The target is archaeal ribonuclease P protein component 2.

Target sequence: MKPMLPTLKEKKRYIVFEIISDEKISSILAKKTISDDCLKFLGELGVSRSGLMIISDQFKDNIGIVKANNKYVDEVKTALSLIKKIDNKKVIVNTIGVSGTLKKAKIKFIEKMEAK

Starting binder sequence: SDEDEEILMREIVRMRRLLVEYIMDFRELVRNSSGKLRRLYARTIIELMNLFRALRRTLKRRRRELRRRRAQQ

In silico complex, binder last:
Amino acid sequence: MKPMLPTLKEKKRYIVFEIISDEKISSILAKKTISDDCLKFLGELGVSRSGLMIISDQFKDNIGIVKANNKYVDEVKTALSLIKKIDNKKVIVNTIGVSGTLKKAKIKFIEKMEAK
Amino acid sequence: SDEDEEILMREIVRMRRLLVEYIMDFRELVRNSSGKLRRLYARTIIELMNLFRALRRTLKRRRRELRRRRAQQ
């Protein structure tokens, strides 16, 4: 049993991504595909260790945010970039930025939406 | 534990194997695309290669540490 420390929290990072596609992508199918494809690359252990979490209420206009353990940011970014298809539509998933807080990630999210 | 470490190292090996396959896939995408699409695919290849090298370094370090621990038994 570990010493009686408070739960030692891993540092978390927020990855802002965009889905580049000629078509609008269903939020539900995007989230499902991200979950499935990240699991395929990372494996069950990788998903668990990364603490991968899609920020469900921050997906609009093909832009979204995922949360992950800072030690797994590169693996998660890679997993996202490997997604080639959502709902049989060709896509590219591009990382816009990585932030240490959700607040900063939301700013990047809004900035990208406004630039469109 | 040593058993947990073995499991983690197997996962690293699996991910490196997948990276090789994906690099090949993305090289084909680069050959069949142009403009912005081509540049994005090429950037992905660079990222995959960087992760592959990082995982190789991690695997080498963990194997060495495991061998050292077993030699102490």

All structures and binding effects here are computed, and only experiments could confirm them.

What happens when M15→L is made in the binder's first helix?

Result: The variant scores below the starting sequence, which remains the working design. Methionine lies against the target's F41 and E75, whereas leucine keeps only F41. The shorter, branched side chain probably cannot span both, and a new contact between binder D25 and target K84 does not make up the difference.

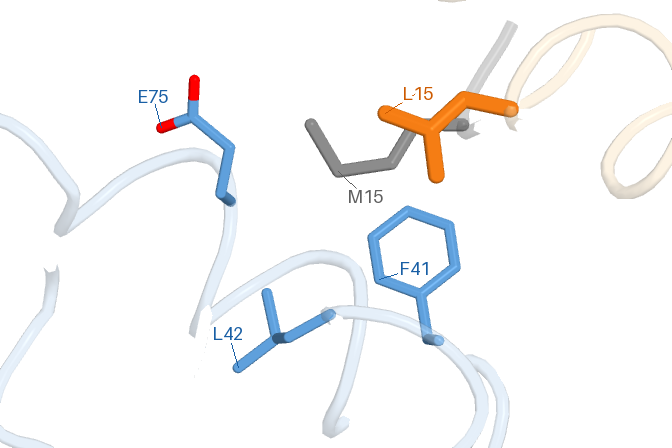
M15→L beside target F41, L42 and E75, with the old side chain gray, the new one orange and target residues blue. Throughout, dashed lines are the polar contacts of just the one model drawn; the discussion ignores those that don't recur across predictions.

Does D2→N, near the binder's N-terminus, change the prediction?

Result: It ranks about level with the working design and is not kept. Neither aspartate nor asparagine makes a lasting contact with the target, which may be why removing the charge matters so little.

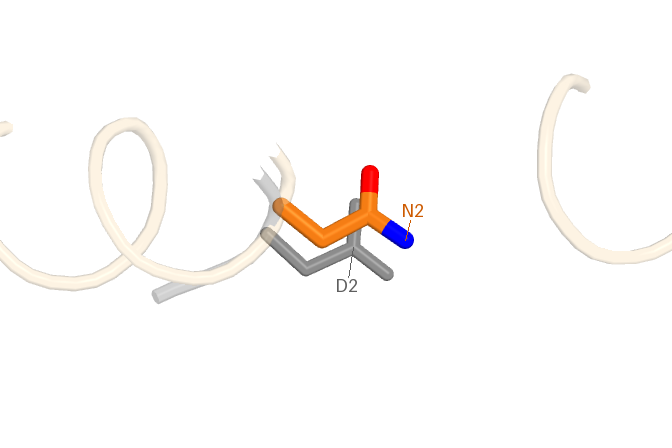
D2→N, with no target residue near enough to draw.

How does E47→N, in the binder's second helix, fare?

Result: The modelled interface is about as good as before, so E47 stays. Glutamate only grazes target S81, and the shorter, neutral asparagine finds no regular partner. Little seems to be lost or gained in the exchange.

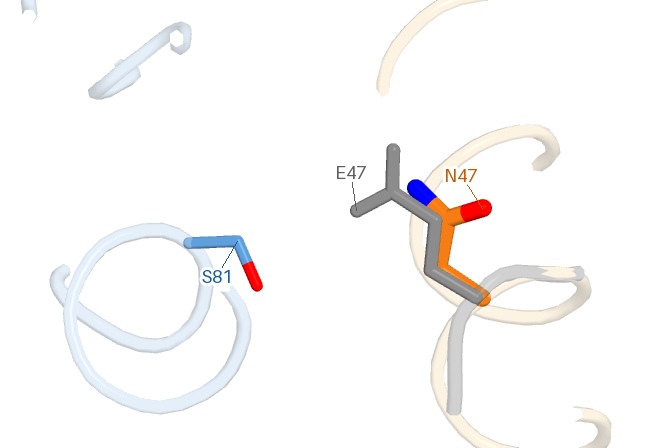
E47→N beside target S81.

What is the effect of L55→I, farther along the second helix?

Result: This mutation is expected to hurt and is dropped. Leucine brushes target E75, while isoleucine has no persistent contact, although binder Y22 now meets target F41. So faint a lost contact explains little. Isoleucine branches next to the backbone and generally suits helices less well, which may contribute.

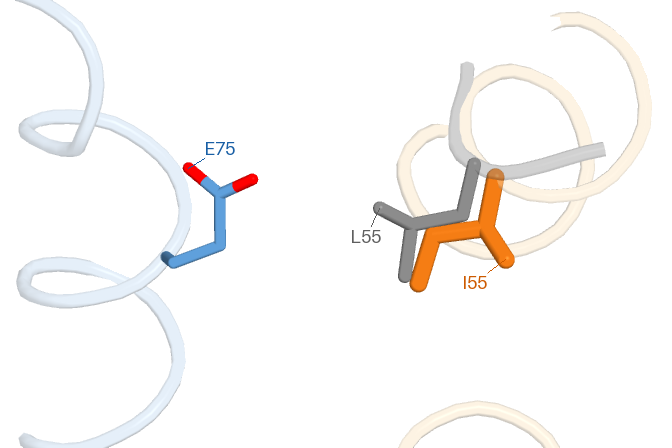
L55→I beside target E75.

What does reversing a binder charge with E47→K do?

Result: The variant is inferior by the score and is set aside. In place of glutamate's light touch on target S81, lysine forms a hydrogen bond to target N94. Binder R43 loses its own bond to N94, while binder L40 gains contact with target I20. Lysine may simply displace a useful partner, and it also puts a positive charge one helical turn from R43.

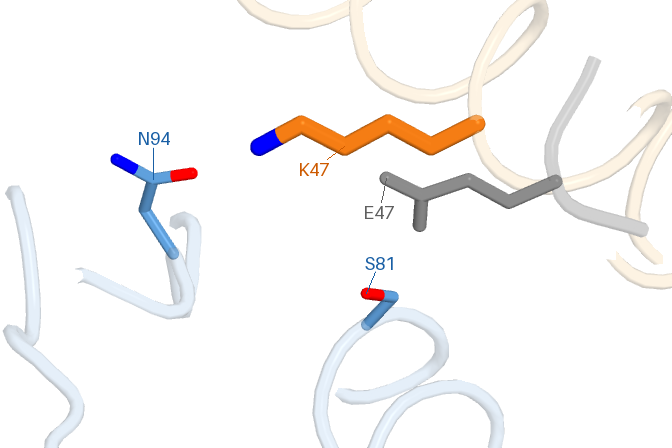
E47→K with target S81 and N94.

How does the binder respond to T58→S in its second helix?

Result: The score is essentially unchanged, and threonine is retained. Neither side chain settles against the target, so the methyl group that distinguishes them appears unimportant to the interface.

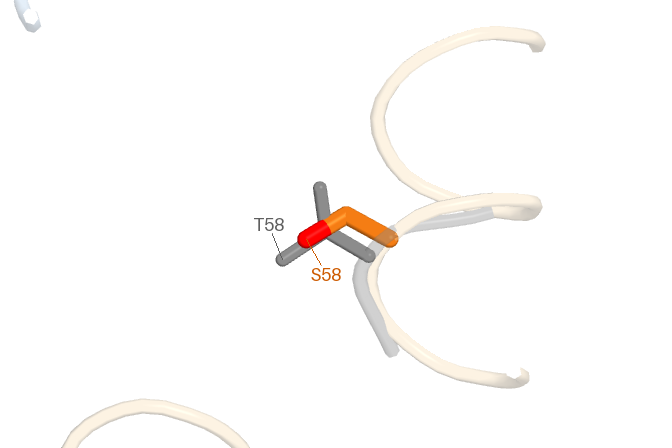
T58→S, with no target residue within drawing range.

What follows from L40→Q, early in the binder's second helix?

Result: The modelled interface deteriorates, and L40 stays. Leucine rests on target I92, but with glutamine the binder can no longer be placed reliably, so there are no new contacts to interpret. A polar amide is plausibly a poor substitute in this hydrophobic pairing.

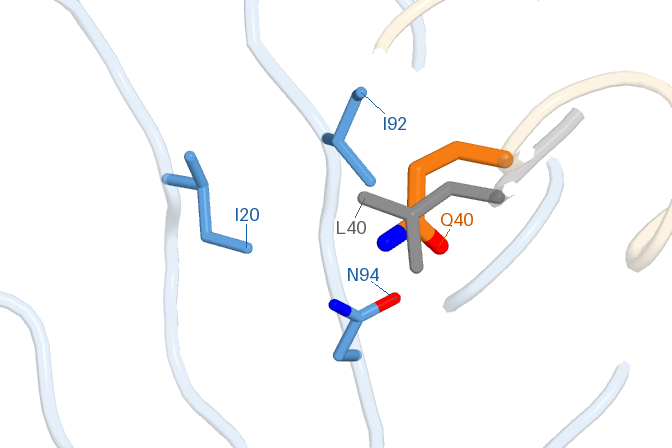
L40→Q with target I20, I92 and N94.

Where does L29→M, late in the binder's first helix, rank?

Result: It roughly ties with the working design and is not adopted. Both residues lie against target K84. Either nonpolar side chain can presumably cover the hydrocarbon part of that lysine.

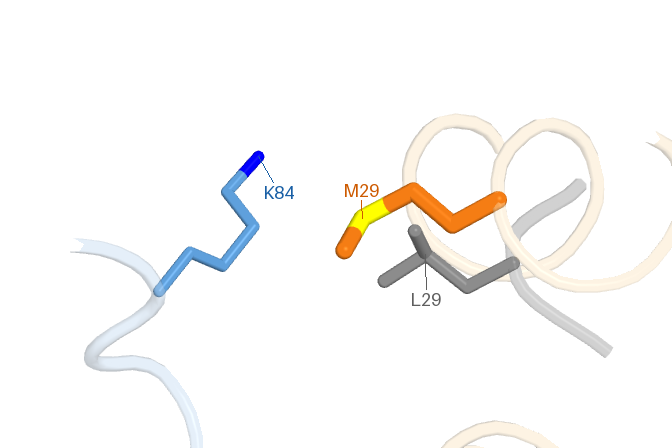
L29→M beside target K84.

And what of L18→M, in the middle of that helix?

Result: The mutation is expected neither to help nor to hurt, so leucine remains. Methionine preserves leucine's contact with target F41 and also reaches target K40. An added contact does not by itself make a better prediction.

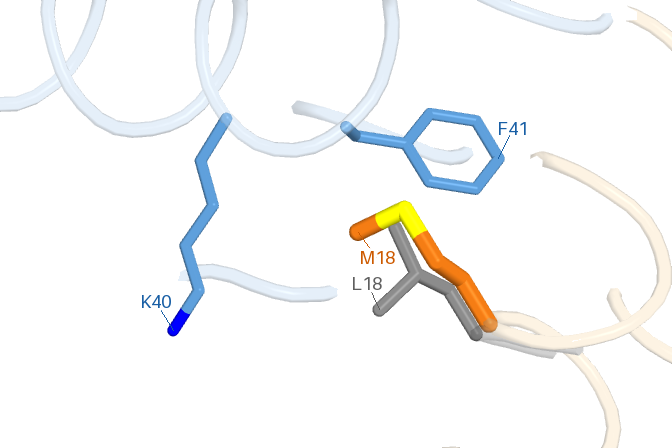
L18→M with target K40 and F41.

What comes of E11→T in the binder's first helix?

Result: The variant ranks lower and is not kept. Glutamate skims target L42 and L45, while threonine skims only L42. Elsewhere, binder L51 comes away from target F41, and binder D25 gains packing against target K84. In this setting, the smaller residue seems to give up reach without sitting any more snugly.

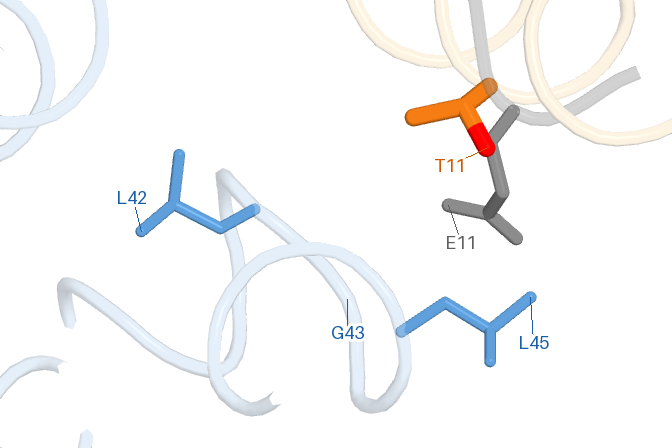
E11→T with target L42, G43 and L45.

How does exchanging an aromatic side chain for an aliphatic one, Y41→L in the binder's second helix, turn out?

Result: It scores below the working design, which keeps its tyrosine. Both residues contact target I92, and the variant even adds contacts from binder L40 to target N94 and from binder L48 to target T78. These changes do not explain the decline. The ring may fill space or brace the binder's helices better than leucine does.

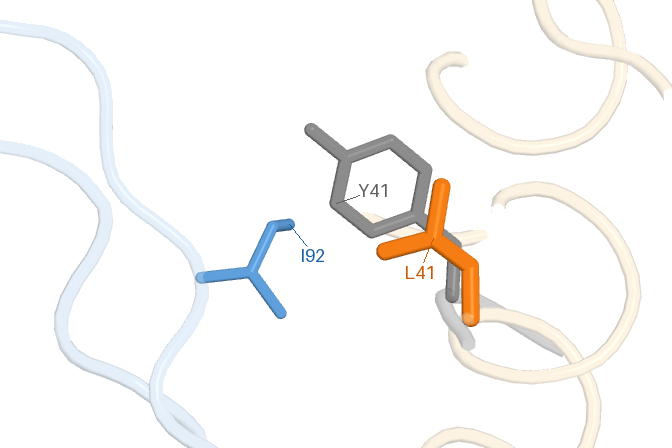
Binder Y41→L beside target I92.

What happens when Y22→F removes a hydroxyl from the binder's first helix?

Result: The two designs rank about equally, and Y22 stays. Either ring sits against target L82, suggesting that the ring matters more than the hydroxyl in this pose.

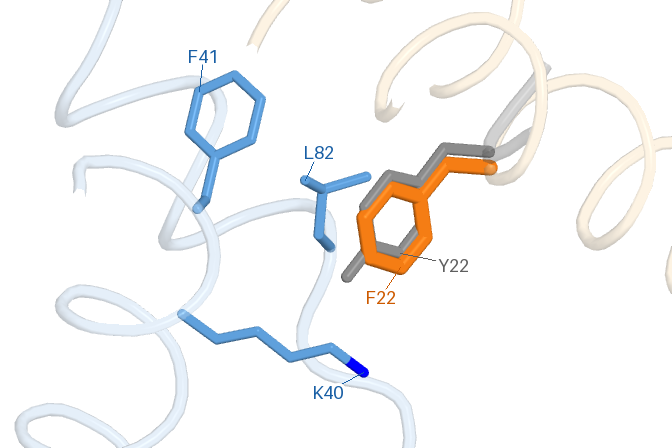
Y22→F with target K40, F41 and L82.

What does F26→N do, one turn along the same helix?

Result: The variant ranks far lower and is discarded. Phenylalanine presses against target L82 and K84, whereas the asparagine variant has no dependable predicted placement. A small polar group probably cannot replace the broad nonpolar surface of the ring, which may also help hold the binder's helices together.

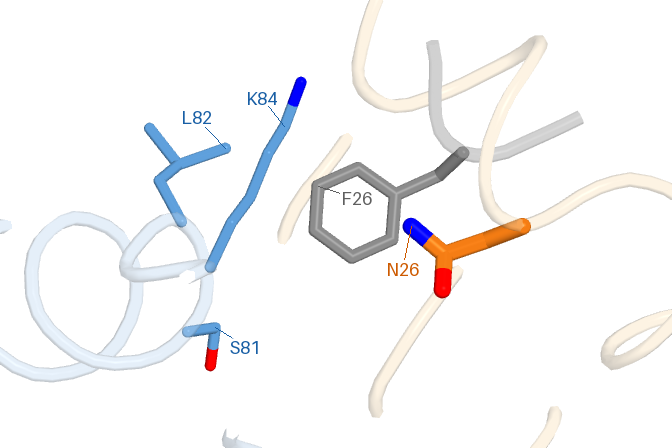
F26→N with target S81, L82 and K84.

Does lengthening the neighbouring binder side chain, D25→E, make a difference?

Result: The modelled interface improves, and this variant becomes the working design. Both acids form a salt bridge with target K84, so the partner is unchanged. Glutamate's extra methylene may let the charges meet more comfortably, and glutamate is also generally better suited to a helix.

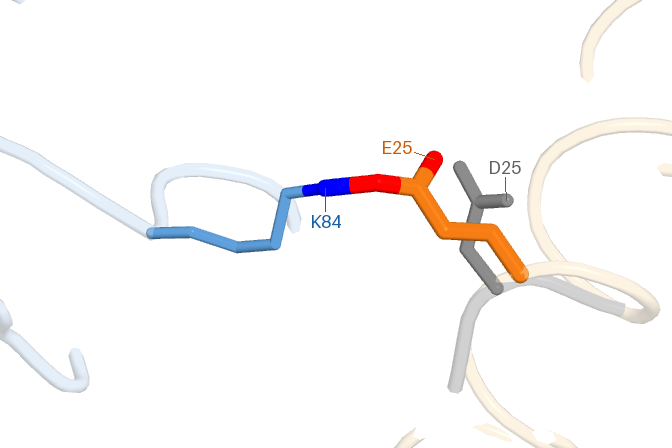
D25→E beside target K84.

With E25 in the binder, how does E47→Q compare?

Result: It is superior by the score and is carried forward. Glutamate lightly touches target T78 and S81, and glutamine just reaches S81, so the contacts offer no clear cause. One reading is that a neutral side chain of the same length fits best, since the shorter asparagine makes no difference and the positive lysine ranks lower. Those two variants, however, lack E25.

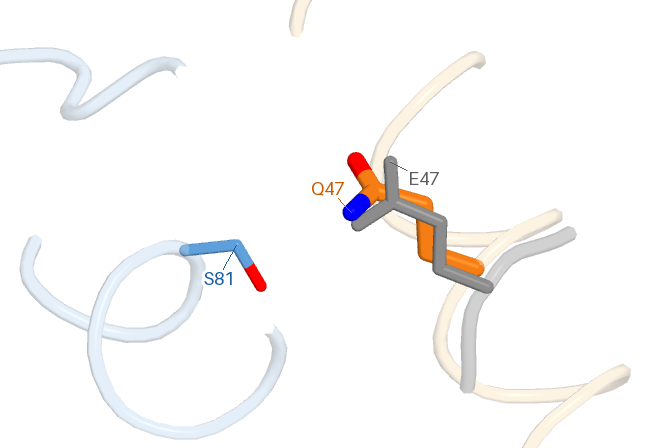
E47→Q beside target S81.

What is the outcome of L48→F, at the adjacent binder position?

Result: The mutation is expected to help and joins the working design. Leucine contacts target L82, while phenylalanine spreads across T78, S81 and L82. The wider coverage of this target helix is a likely source of the gain.

Other contacts rearrange too. Binder D4, L40 and Q47 pick up target L45, N94 and K77, respectively. Binder E11 and L18 lose their packing against target L45 and F41, and binder R14 loses its hydrogen bond to the backbone of target L42.

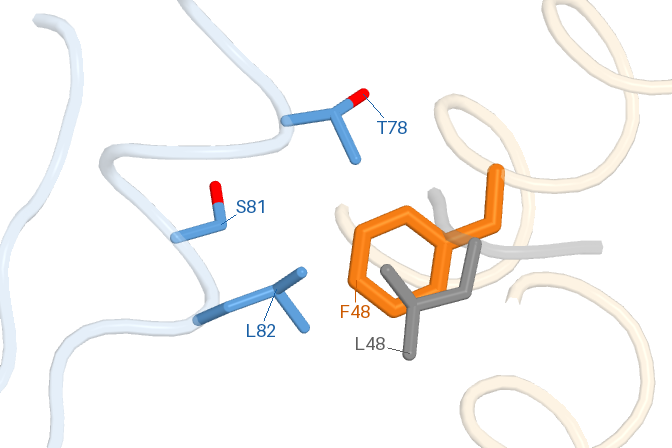
L48→F with target T78, S81 and L82.

How does introducing a charge with I46→R, also in the second helix, affect the binder?

Result: The variant scores on a par with the working design and is not taken up. Neither residue engages the target consistently, which probably explains why so large a chemical change is tolerated.

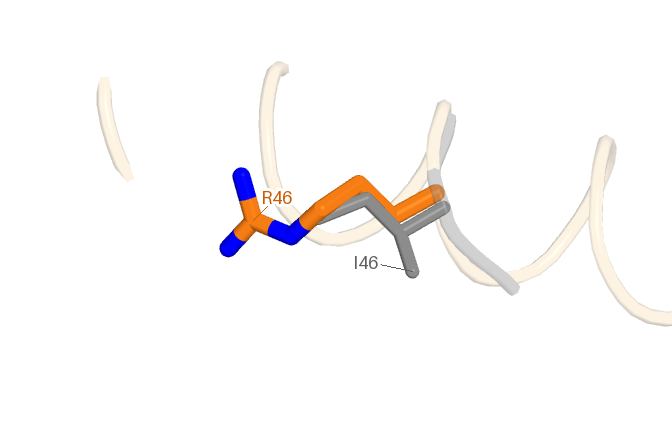
I46→R, with no target residue close enough to show.

What does E11→T do in a binder that now carries E25, Q47 and F48?

Result: This time it scores above the working design and is kept. Glutamate has only glancing contact with target L42 and G43, whereas threonine nestles against L42 and the binder shifts position. Binder D4 and E5 form salt bridges with target R49, and binder I12 meets target E75. In exchange, binder L40 leaves target N94, and binder Q47 loses both its packing against target K77 and its hydrogen bond to that residue's backbone.

The same mutation ranks lower in the starting design. The three intervening mutations apparently allow a pose in which threonine fits closely, though no variant shows which of them is responsible.

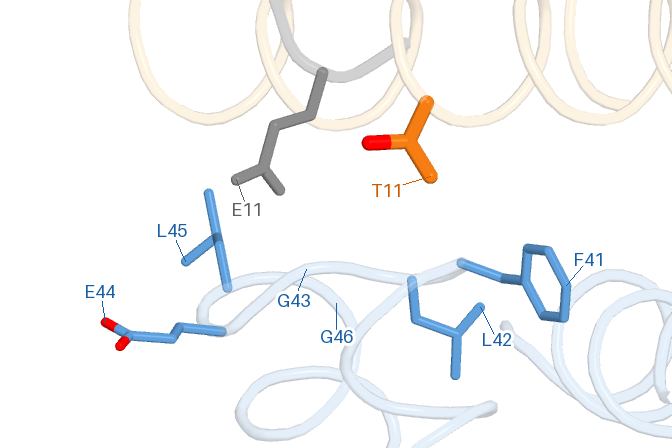
E11→T with target F41, L42, G43, E44, L45 and G46.

The best design overall combines E11→T, D25→E, E47→Q and L48→F. It ranks far higher than the start, and its interface is predicted with confidence.

Final binder sequence: SDEDEEILMRTIVRMRRLLVEYIMEFRELVRNSSGKLRRLYARTIIQFMNLFRALRRTLKRRRRELRRRRAQQ

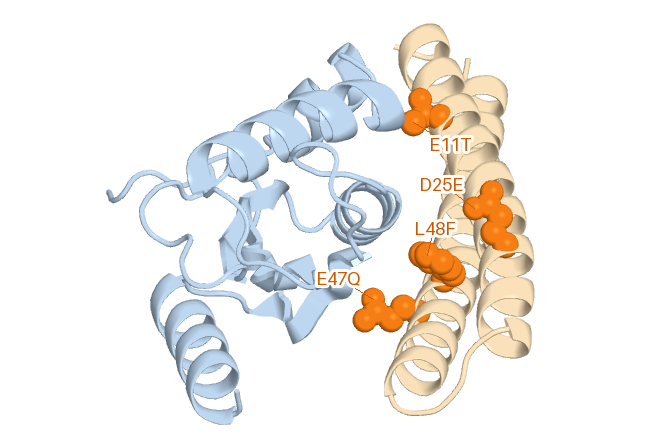
The final complex, with the target pale blue, the binder pale orange and side chains that differ from the start as orange spheres.

Against this target, the predictions favor a pair of helices with a hydrophobic face and complementary charges at its edges. In the final model, binder M15 and L18 cover target F41 and L82, with M15 extending to L42, E75, T78 and A79. Methionine is preferred over leucine at binder position 15, while either serves at 18. Binder F26, L40 and Y41 gather around target I92. Aromatic rings are favored at binder positions 26, 41 and 48, the last ending up against target S81, and either tyrosine or phenylalanine is accepted at 22.

Around that core, the predictions favor glutamate at binder position 25 for target K84, and neutral glutamine at 47, which finishes beside target N94. Threonine at binder position 11 is favored only alongside the other retained mutations, in a pose where binder D4 and E5 pair with target R49.

The changes expected to hurt are polar replacements for binder L40 and especially F26, leucine at 15 or 41, lysine at 47, and isoleucine at 55, where leucine ends up against target D74, E75 and T78. The substitutions tried at binder positions 2, 46 and 58, which have no steady target partner, leave predicted binding much as it is.